# Fitting a nanobody to an acylphosphatase

An arginine on one of the target's helices was the most distinctive residue of this site: a long, positively charged side chain beside an exposed β-strand. The target was an acylphosphatase from Nitrospirota, and the binder was a 122-residue nanobody. All structures and binding effects described here were computed, not measured.

Target sequence: MPQIESIHIYVSGKVQGVGYRDFTQRRAADLQLKGYARNLADGRVEIEVEGERAKIEELVQSLRQGPPRSKVTAVDISWGPSSNRFHAFSIRS

Starting nanobody: QVQLQESGGGLVQPGGSLRLSCSASGSTLGIIATGWYRQALGKQRELVANIDSGGKIKYIDSVKGRFTISRDNAKNMVYLQMNSLKPEDTAVYFCNAIQRHRDNPFRITDYWGQGTQVTVSS

Computed backbone of the complex, before any changes:
Amino acid sequence: MPQIESIHIYVSGKVQGVGYRDFTQRRAADLQLKGYARNLADGRVEIEVEGERAKIEELVQSLRQGPPRSKVTAVDISWGPSSNRFHAFSIRS
Amino acid sequence: QVQLQESGGGLVQPGGSLRLSCSASGSTLGIIATGWYRQALGKQRELVANIDSGGKIKYIDSVKGRFTISRDNAKNMVYLQMNSLKPEDTAVYFCNAIQRHRDNPFRITDYWGQGTQVTVSS
Repeated sequence: MPQIESIHIYVSGKVQGVGYRDFTQRRAADLQLKGYARNLADGRVEIEVEGERAKIEELVQSLRQGPPRSKVTAVDISWGPSSNRFHAFSIRS
Repeated sequence: QVQLQESGGGLVQPGGSLRLSCSASGSTLGIIATGWYRQALGKQRELVANIDSGGKIKYIDSVKGRFTISRDNAKNMVYLQMNSLKPEDTAVYFCNAIQRHRDNPFRITDYWGQGTQVTVSS
């Protein structure tokens, strides 16, 4: 059975106002990952994701690139145990 | 925070050489690996070469024997010597650093530079 893991992610750079949260939601949905993405007041995008580790790693690869108008300068990742609390991938404000 | 800055990109003919440089500044304690990635137009960013804190080096197969990564820890510099360049090496090249945090070993931060364009054309 696949192991369900959790990751908490902060993305820095030119990442707000460039479609980053929509990009993340579409990729996460394609990978059957659950969680959320939201903009932070300091200019970062916060993402929390639960799912199969291999699928999470695919998402992270996409996040390093981001959508075409983005410029990612840092991806801060913290792995942890899954709480299994998300039912879809949503955009939060 | 770690800031990375690349230099040394440019236009070069097939068979030519370029040397890329990356300087790291800021809070560099805990960096466990540095390296180079590249992104060709319309493609995903891919590893080119990596060197870890113990000096272990990895290259992708397509650059072995042509590219050499090296490091000067005293200057916080990482270099990529690129020889025998081919049109397929055309890409934006990004310096990368991976930092492990002493107070939370489950926290890893990837840092990226702005990128430097390498164009190989006749």

Residues are numbered sequentially along each chain, not by an antibody scheme. The arginine was target R64, and the strand ran from target V72 to W79. The nanobody's CDR3 loop and the framework residue after it lay along this strand, with binder F106, I108, D110 and W112 making backbone hydrogen bonds to target W79, I77, V75 and T73, respectively.

Each round made one substitution in the current lead, the best design up to that point. Substitutions always refer to the binder.

## Round 1: D110N

Binder D110 formed a salt bridge with target R64, in addition to its backbone bond to V75. The D110N variant was predicted to bind far more weakly than the starting design, which remained the lead. It yielded no reliable pose. Asparagine has nearly the shape of aspartate but no charge, so losing the ion pair was the likely cause.

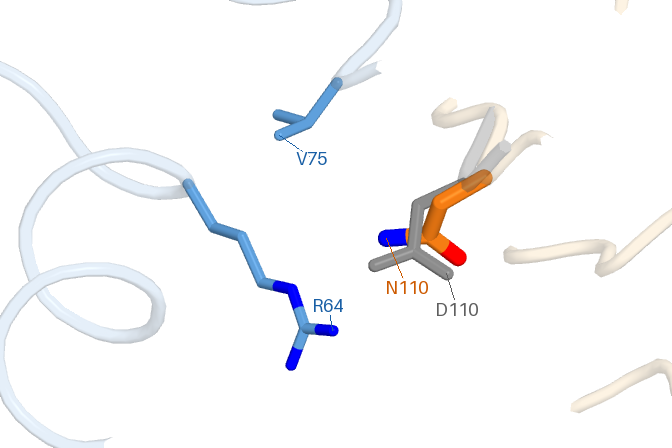
D110N laid onto the earlier design's pose near target R64 and V75, with the old side chain gray, the new one orange and target residues blue. In every panel, a dashed line is a polar contact in that particular model; the text goes by what most predictions agree on, which may be fewer bonds.

## Round 2: I108S

Binder I108 held target I77 through a backbone hydrogen bond. With I108S, predicted affinity was higher, and this variant became the current lead. The small, polar serine kept the same bond, so the contacts did not explain the gain.

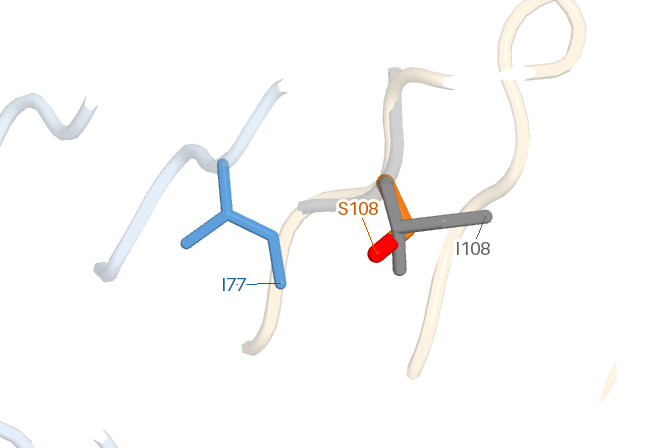
I108S beside target I77.

## Round 3: Y111V

Binder Y111 rested against target A74. Y111V pushed predicted binding sharply downward and was dropped. The variant could not be placed on the target with confidence. A short, branched valine may have been unable to cover the surface that the flat ring had covered.

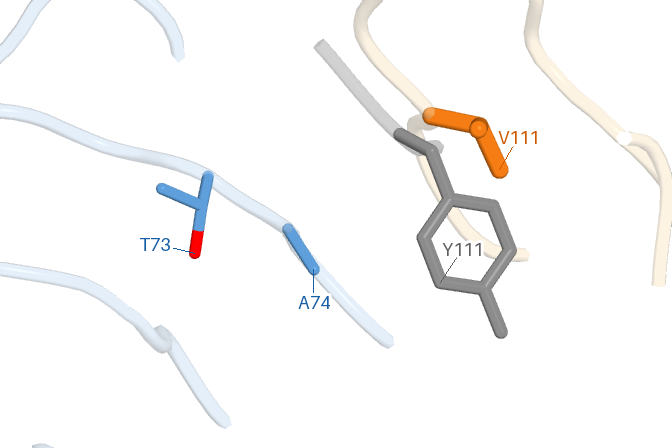
Y111V near target T73 and A74.

## Round 4: F106Y

Binder F106 was hydrogen-bonded to target W79, backbone to backbone. The F106Y variant was expected to bind on par with the current lead and was not kept. The backbone bond survived, although binder T109 lost a hydrogen bond to target D76. The added hydroxyl apparently offered little.

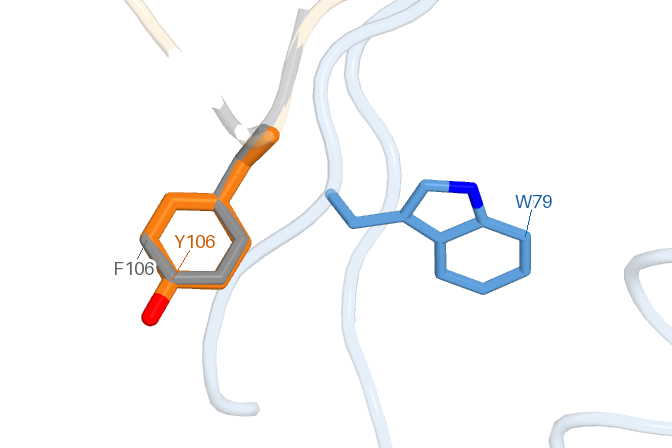
F106Y beside target W79.

## Round 5: D110S

This substitution again removed the aspartate that paired with target R64 and bonded to V75. For D110S, computed affinity was far lower than the lead's, so aspartate stayed. No trustworthy pose emerged. Like asparagine, serine probably gave up the charge pairing without offering enough surface in exchange.

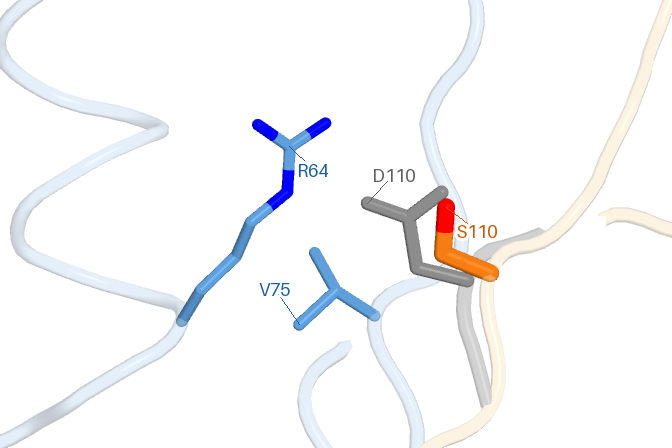
D110S laid onto the earlier design's pose, with target R64 and V75.

## Round 6: D110E

Here the aspartate bridging to target R64 was lengthened by one methylene group. D110E moved predicted binding upward and joined S108 in the lead. Glutamate kept both the salt bridge and the backbone bond to V75. Its extra reach may have allowed a more comfortable approach to the arginine.

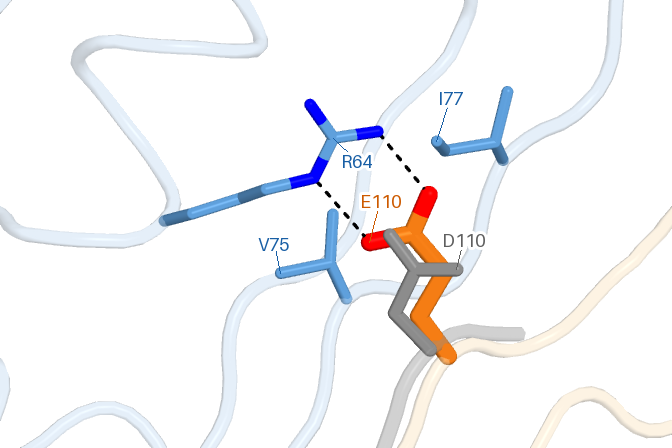
D110E with target R64, V75 and I77.

## Round 7: E110Y

Binder E110 now supplied the salt bridge to target R64 and the backbone bond to V75. The E110Y variant was predicted to bind more strongly than the current lead, and replaced it.

The salt bridge was gone, but tyrosine kept the backbone bond and lay against target R64 and I77. Elsewhere, binder F106 settled against target W79, while binder W112 gained contact with V72 and a hydrogen bond to the backbone of R64. Arginine has a flat tip and a hydrocarbon stem, both good surfaces for a ring. This broader packing probably outweighed the lost ion pair.

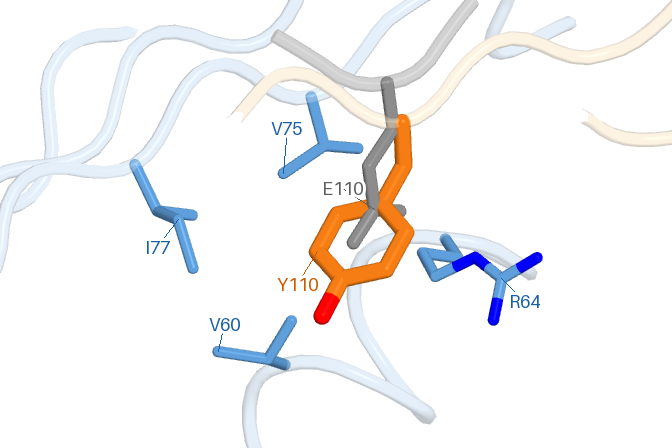
E110Y among target V60, R64, V75 and I77.

## Round 8: F106Y

Binder F106 now packed against target W79 as well as bonding to its backbone. In this setting, F106Y gave similar predicted affinity, and the lead was unchanged. Tyrosine preserved both contacts, suggesting that either ring could serve.

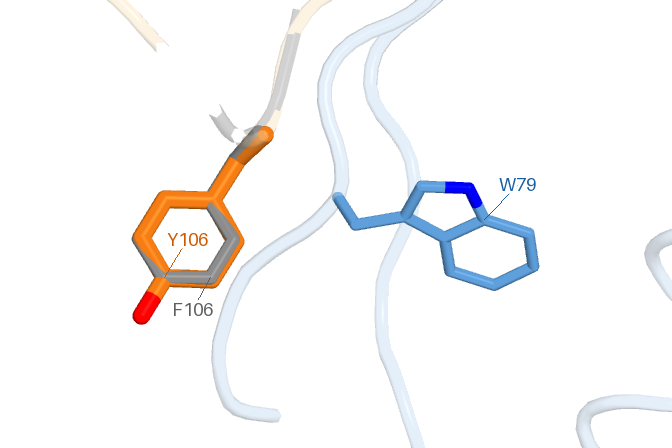
F106Y next to target W79.

## Round 9: R107H

Binder R107 formed a salt bridge with target D76. R107H drove modelled binding steeply downward and was discarded. Histidine still touched D76 and made a hydrogen bond to it. Being shorter and mostly uncharged at neutral pH, however, it was probably a poor partner for the carboxylate.

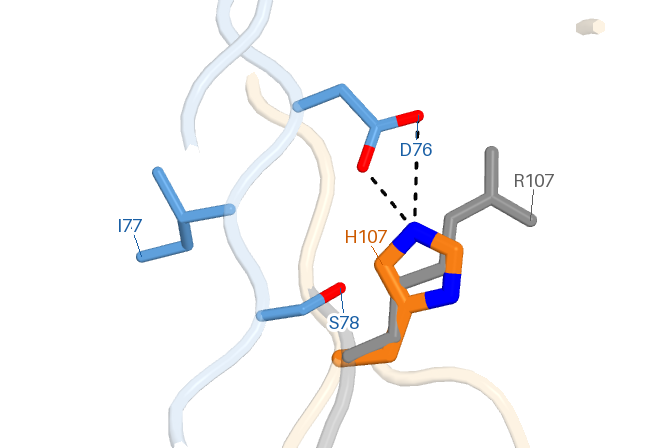
R107H with target D76, I77 and S78.

## Round 10: Y111D

The ring of binder Y111 still sat against target A74. The Y111D variant was expected to bind much more weakly than the current lead, so tyrosine was retained. The modelling found no convincing pose. Aspartate, like valine, lacked a ring, and its charge was presumably ill suited to a nonpolar alanine.

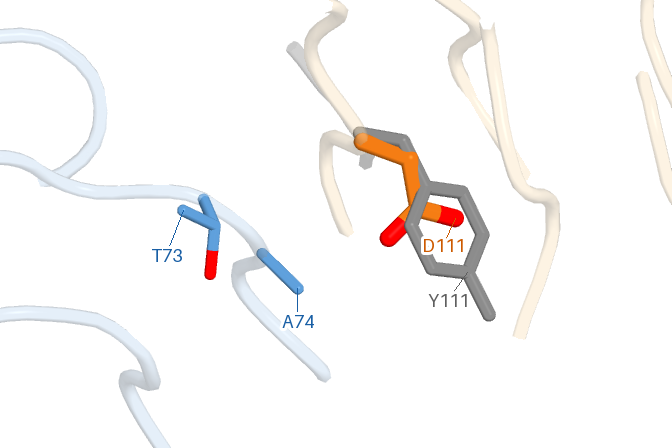
Y111D laid onto the earlier design's pose, near target T73 and A74.

## Round 11: Y110R

Binder Y110 packed against target R64 and I77 and bonded to the backbone of V75. For Y110R, predicted affinity was far lower, and the lead stood. Its placement on the target was uncertain. The substitution removed the ring and would have put a positive charge beside R64, making repulsion a plausible contributor.

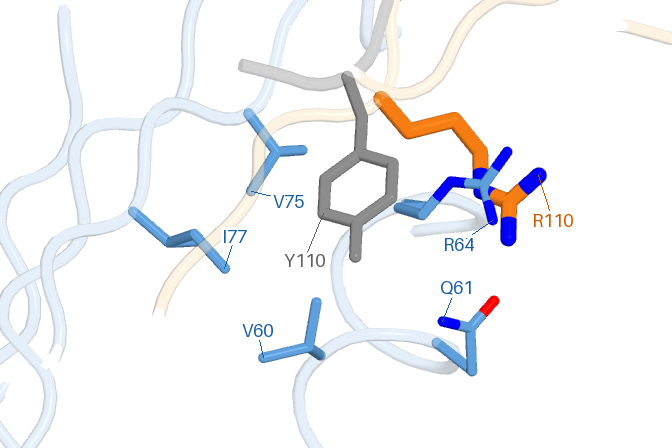
Y110R laid onto the earlier design's pose, among target V60, Q61, R64, V75 and I77.

## Round 12: N96D

Binder N96, at the base of CDR3, only grazed target R64. N96D shifted predicted binding upward and was carried forward with S108 and Y110.

The new aspartate formed a salt bridge with R64. Binder S108 also gained packing against target I77, and Y110 against V60. The likely advantage was that R64 now had two kinds of partner at once: an acid for its charge and a ring for its surface.

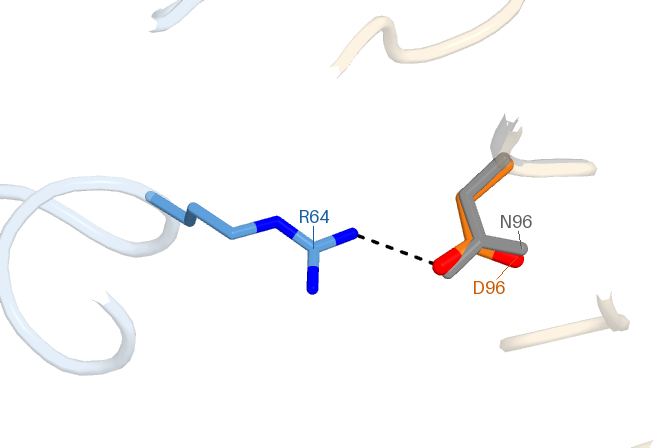
N96D beside target R64.

## Round 13: Y111H

This substitution exchanged the ring lying on target A74 for a smaller one. The Y111H variant was predicted to bind about as well as the current lead and was not adopted. Histidine only brushed target T73 and A74, so contact with A74 alone could not explain why it was tolerated when valine and aspartate were not. A flat ring may also have helped support the loop's shape.

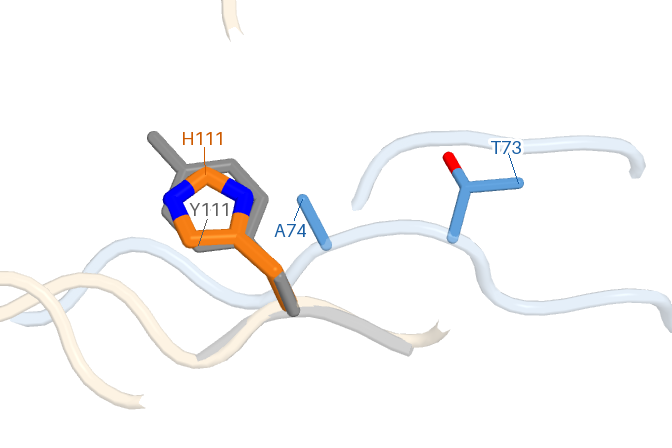
Y111H near target T73 and A74.

## Round 14: F106Y

In the lead carrying D96, binder F106 retained its packing and backbone bond with target W79. Computed affinity for F106Y was again similar, and phenylalanine stayed. Both contacts persisted, and the hydroxyl seemed to find no useful partner.

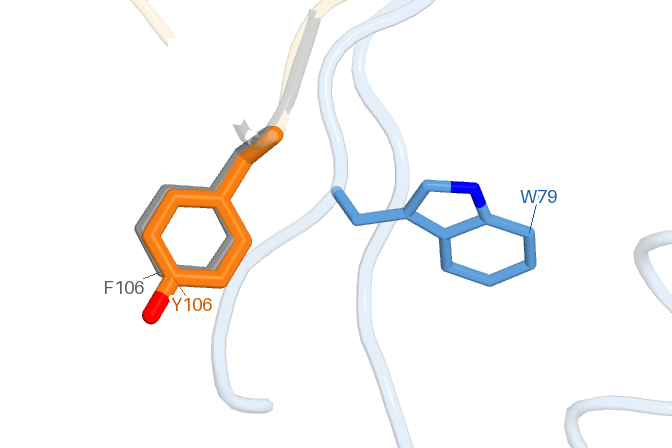
F106Y alongside target W79.

## Round 15: R107Y

Binder R107 was still paired with target D76. R107Y nudged aside that pairing and pushed predicted binding downward, so arginine was kept. Tyrosine lay against D76 and hydrogen-bonded to it. As with histidine, a neutral hydrogen bond apparently could not replace the salt bridge.

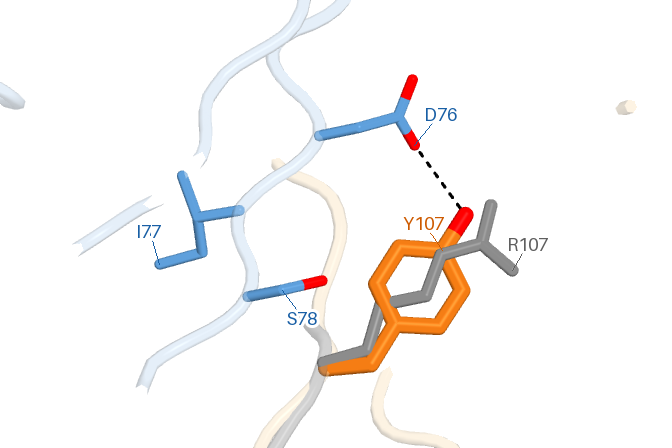
R107Y with target D76, I77 and S78.

## Round 16: Y110E

Binder Y110 lay against target V60 and R64, with its backbone bonded to V75. The Y110E variant was expected to bind far more weakly than the current lead and was set aside.

Glutamate kept the backbone bond, touched R64 and formed a salt bridge with it, and binder Y37 gained a hydrogen bond to R64. However, the V60 contact disappeared, along with the packing of S108 on target I77 and the bond from W112 to the backbone of R64. Glutamate had helped when it replaced aspartate, but here it displaced a ring. With D96 already pairing with R64, a second acid probably added too little to cover that loss.

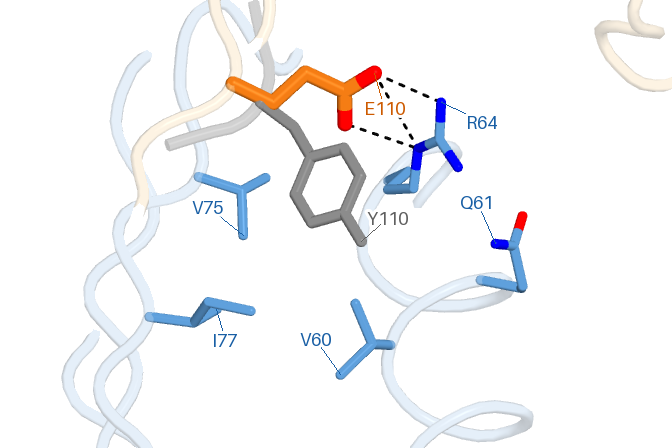
Y110E among target V60, Q61, R64, V75 and I77.

## Round 17: Y110F

This substitution removed only the hydroxyl from the ring contacting target V60 and R64. Predicted affinity for Y110F was comparable, and tyrosine remained in the lead. Phenylalanine kept the backbone bond and packed against target V60, R64, V75 and I77. The ring, more than its hydroxyl, therefore seemed to be what mattered.

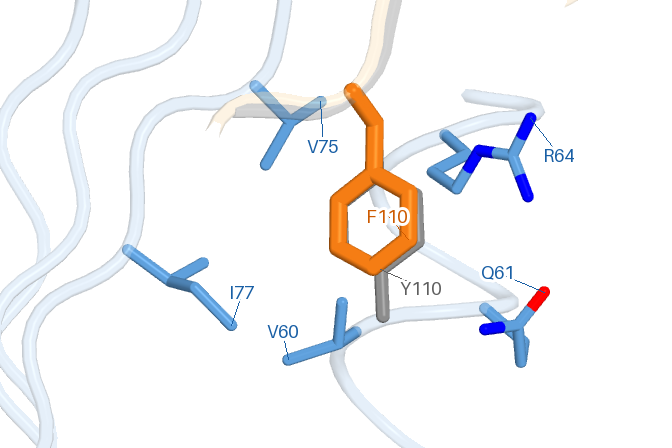
Y110F among target V60, Q61, R64, V75 and I77.

## Round 18: F106N

Binder F106 touched target W79 through both its ring and its backbone. F106N left predicted binding essentially where it was, and was not carried forward. Asparagine maintained the backbone bond and still packed against W79. Together with the tyrosine results, this suggested that the position did not depend on an aromatic side chain.

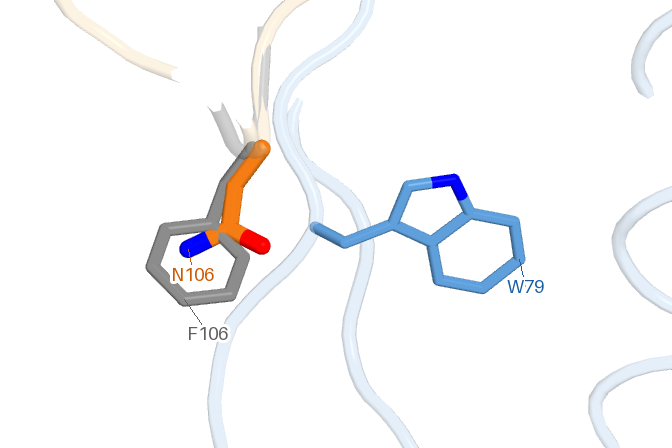
F106N beside target W79.

## Round 19: R107V

Here the arginine bridging to target D76 gave way to a small hydrophobic residue. The R107V variant was predicted to bind more weakly than the current lead and was dropped. Valine touched target S78 instead, and binder S108 lost its packing against I77. All three replacements of R107 lost the salt bridge, the likely common cause, though the contacts did not explain why histidine fared worst.

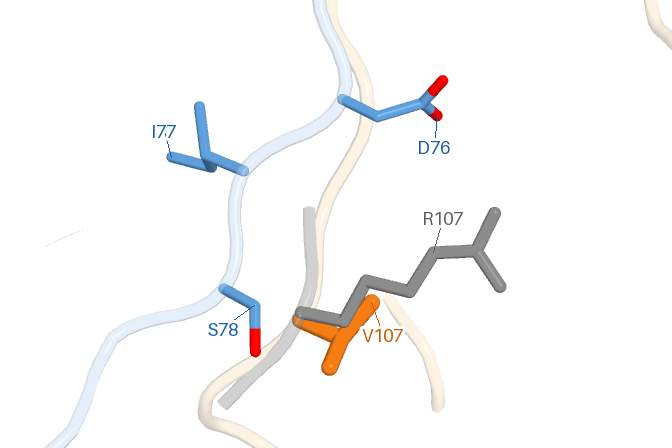
R107V with target D76, I77 and S78.

## The resulting design

The best design was the one from round 12, carrying N96D, I108S and D110Y, the last reached by way of glutamate. It was predicted to bind far better than the starting nanobody. Its interface was modelled with confidence and also included a hydrogen bond, involving backbone, between binder framework residue R45 and target Q65.

Final nanobody: QVQLQESGGGLVQPGGSLRLSCSASGSTLGIIATGWYRQALGKQRELVANIDSGGKIKYIDSVKGRFTISRDNAKNMVYLQMNSLKPEDTAVYFCDAIQRHRDNPFRSTYYWGQGTQVTVSS

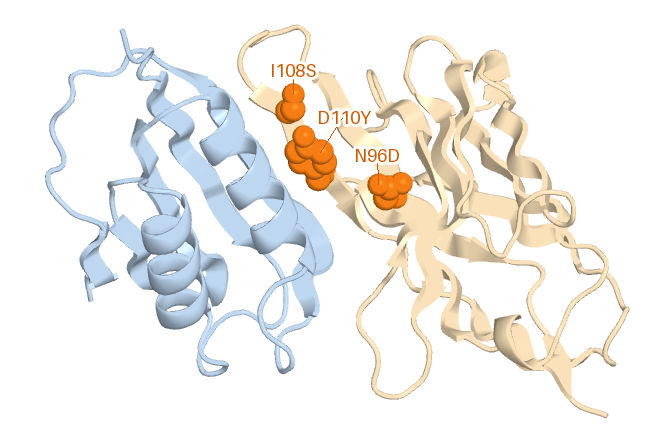
The whole final complex, with the target pale blue, the binder pale orange and the side chains that differ from the start shown as orange spheres.

## What this target wants from a binder

The predictions favored a binder whose positions 106, 108, 110 and 112 paired, backbone to backbone, with the target's exposed strand. Target R64 was best served by an aspartate at binder 96 together with tyrosine or phenylalanine at 110. Binder W112 also packed against R64, although it was never varied.

Target D76 favored arginine at binder 107. Position 111, near target A74, favored a ring, either tyrosine or histidine. Serine was preferred to isoleucine at 108, while 106 accepted phenylalanine, tyrosine and asparagine about equally.

The predictions argued against a small neutral residue or an arginine at 110, and against trading the ring there for an acid. They also disfavored valine or aspartate at 111, and every tested replacement that gave up the salt bridge from binder 107 to target D76.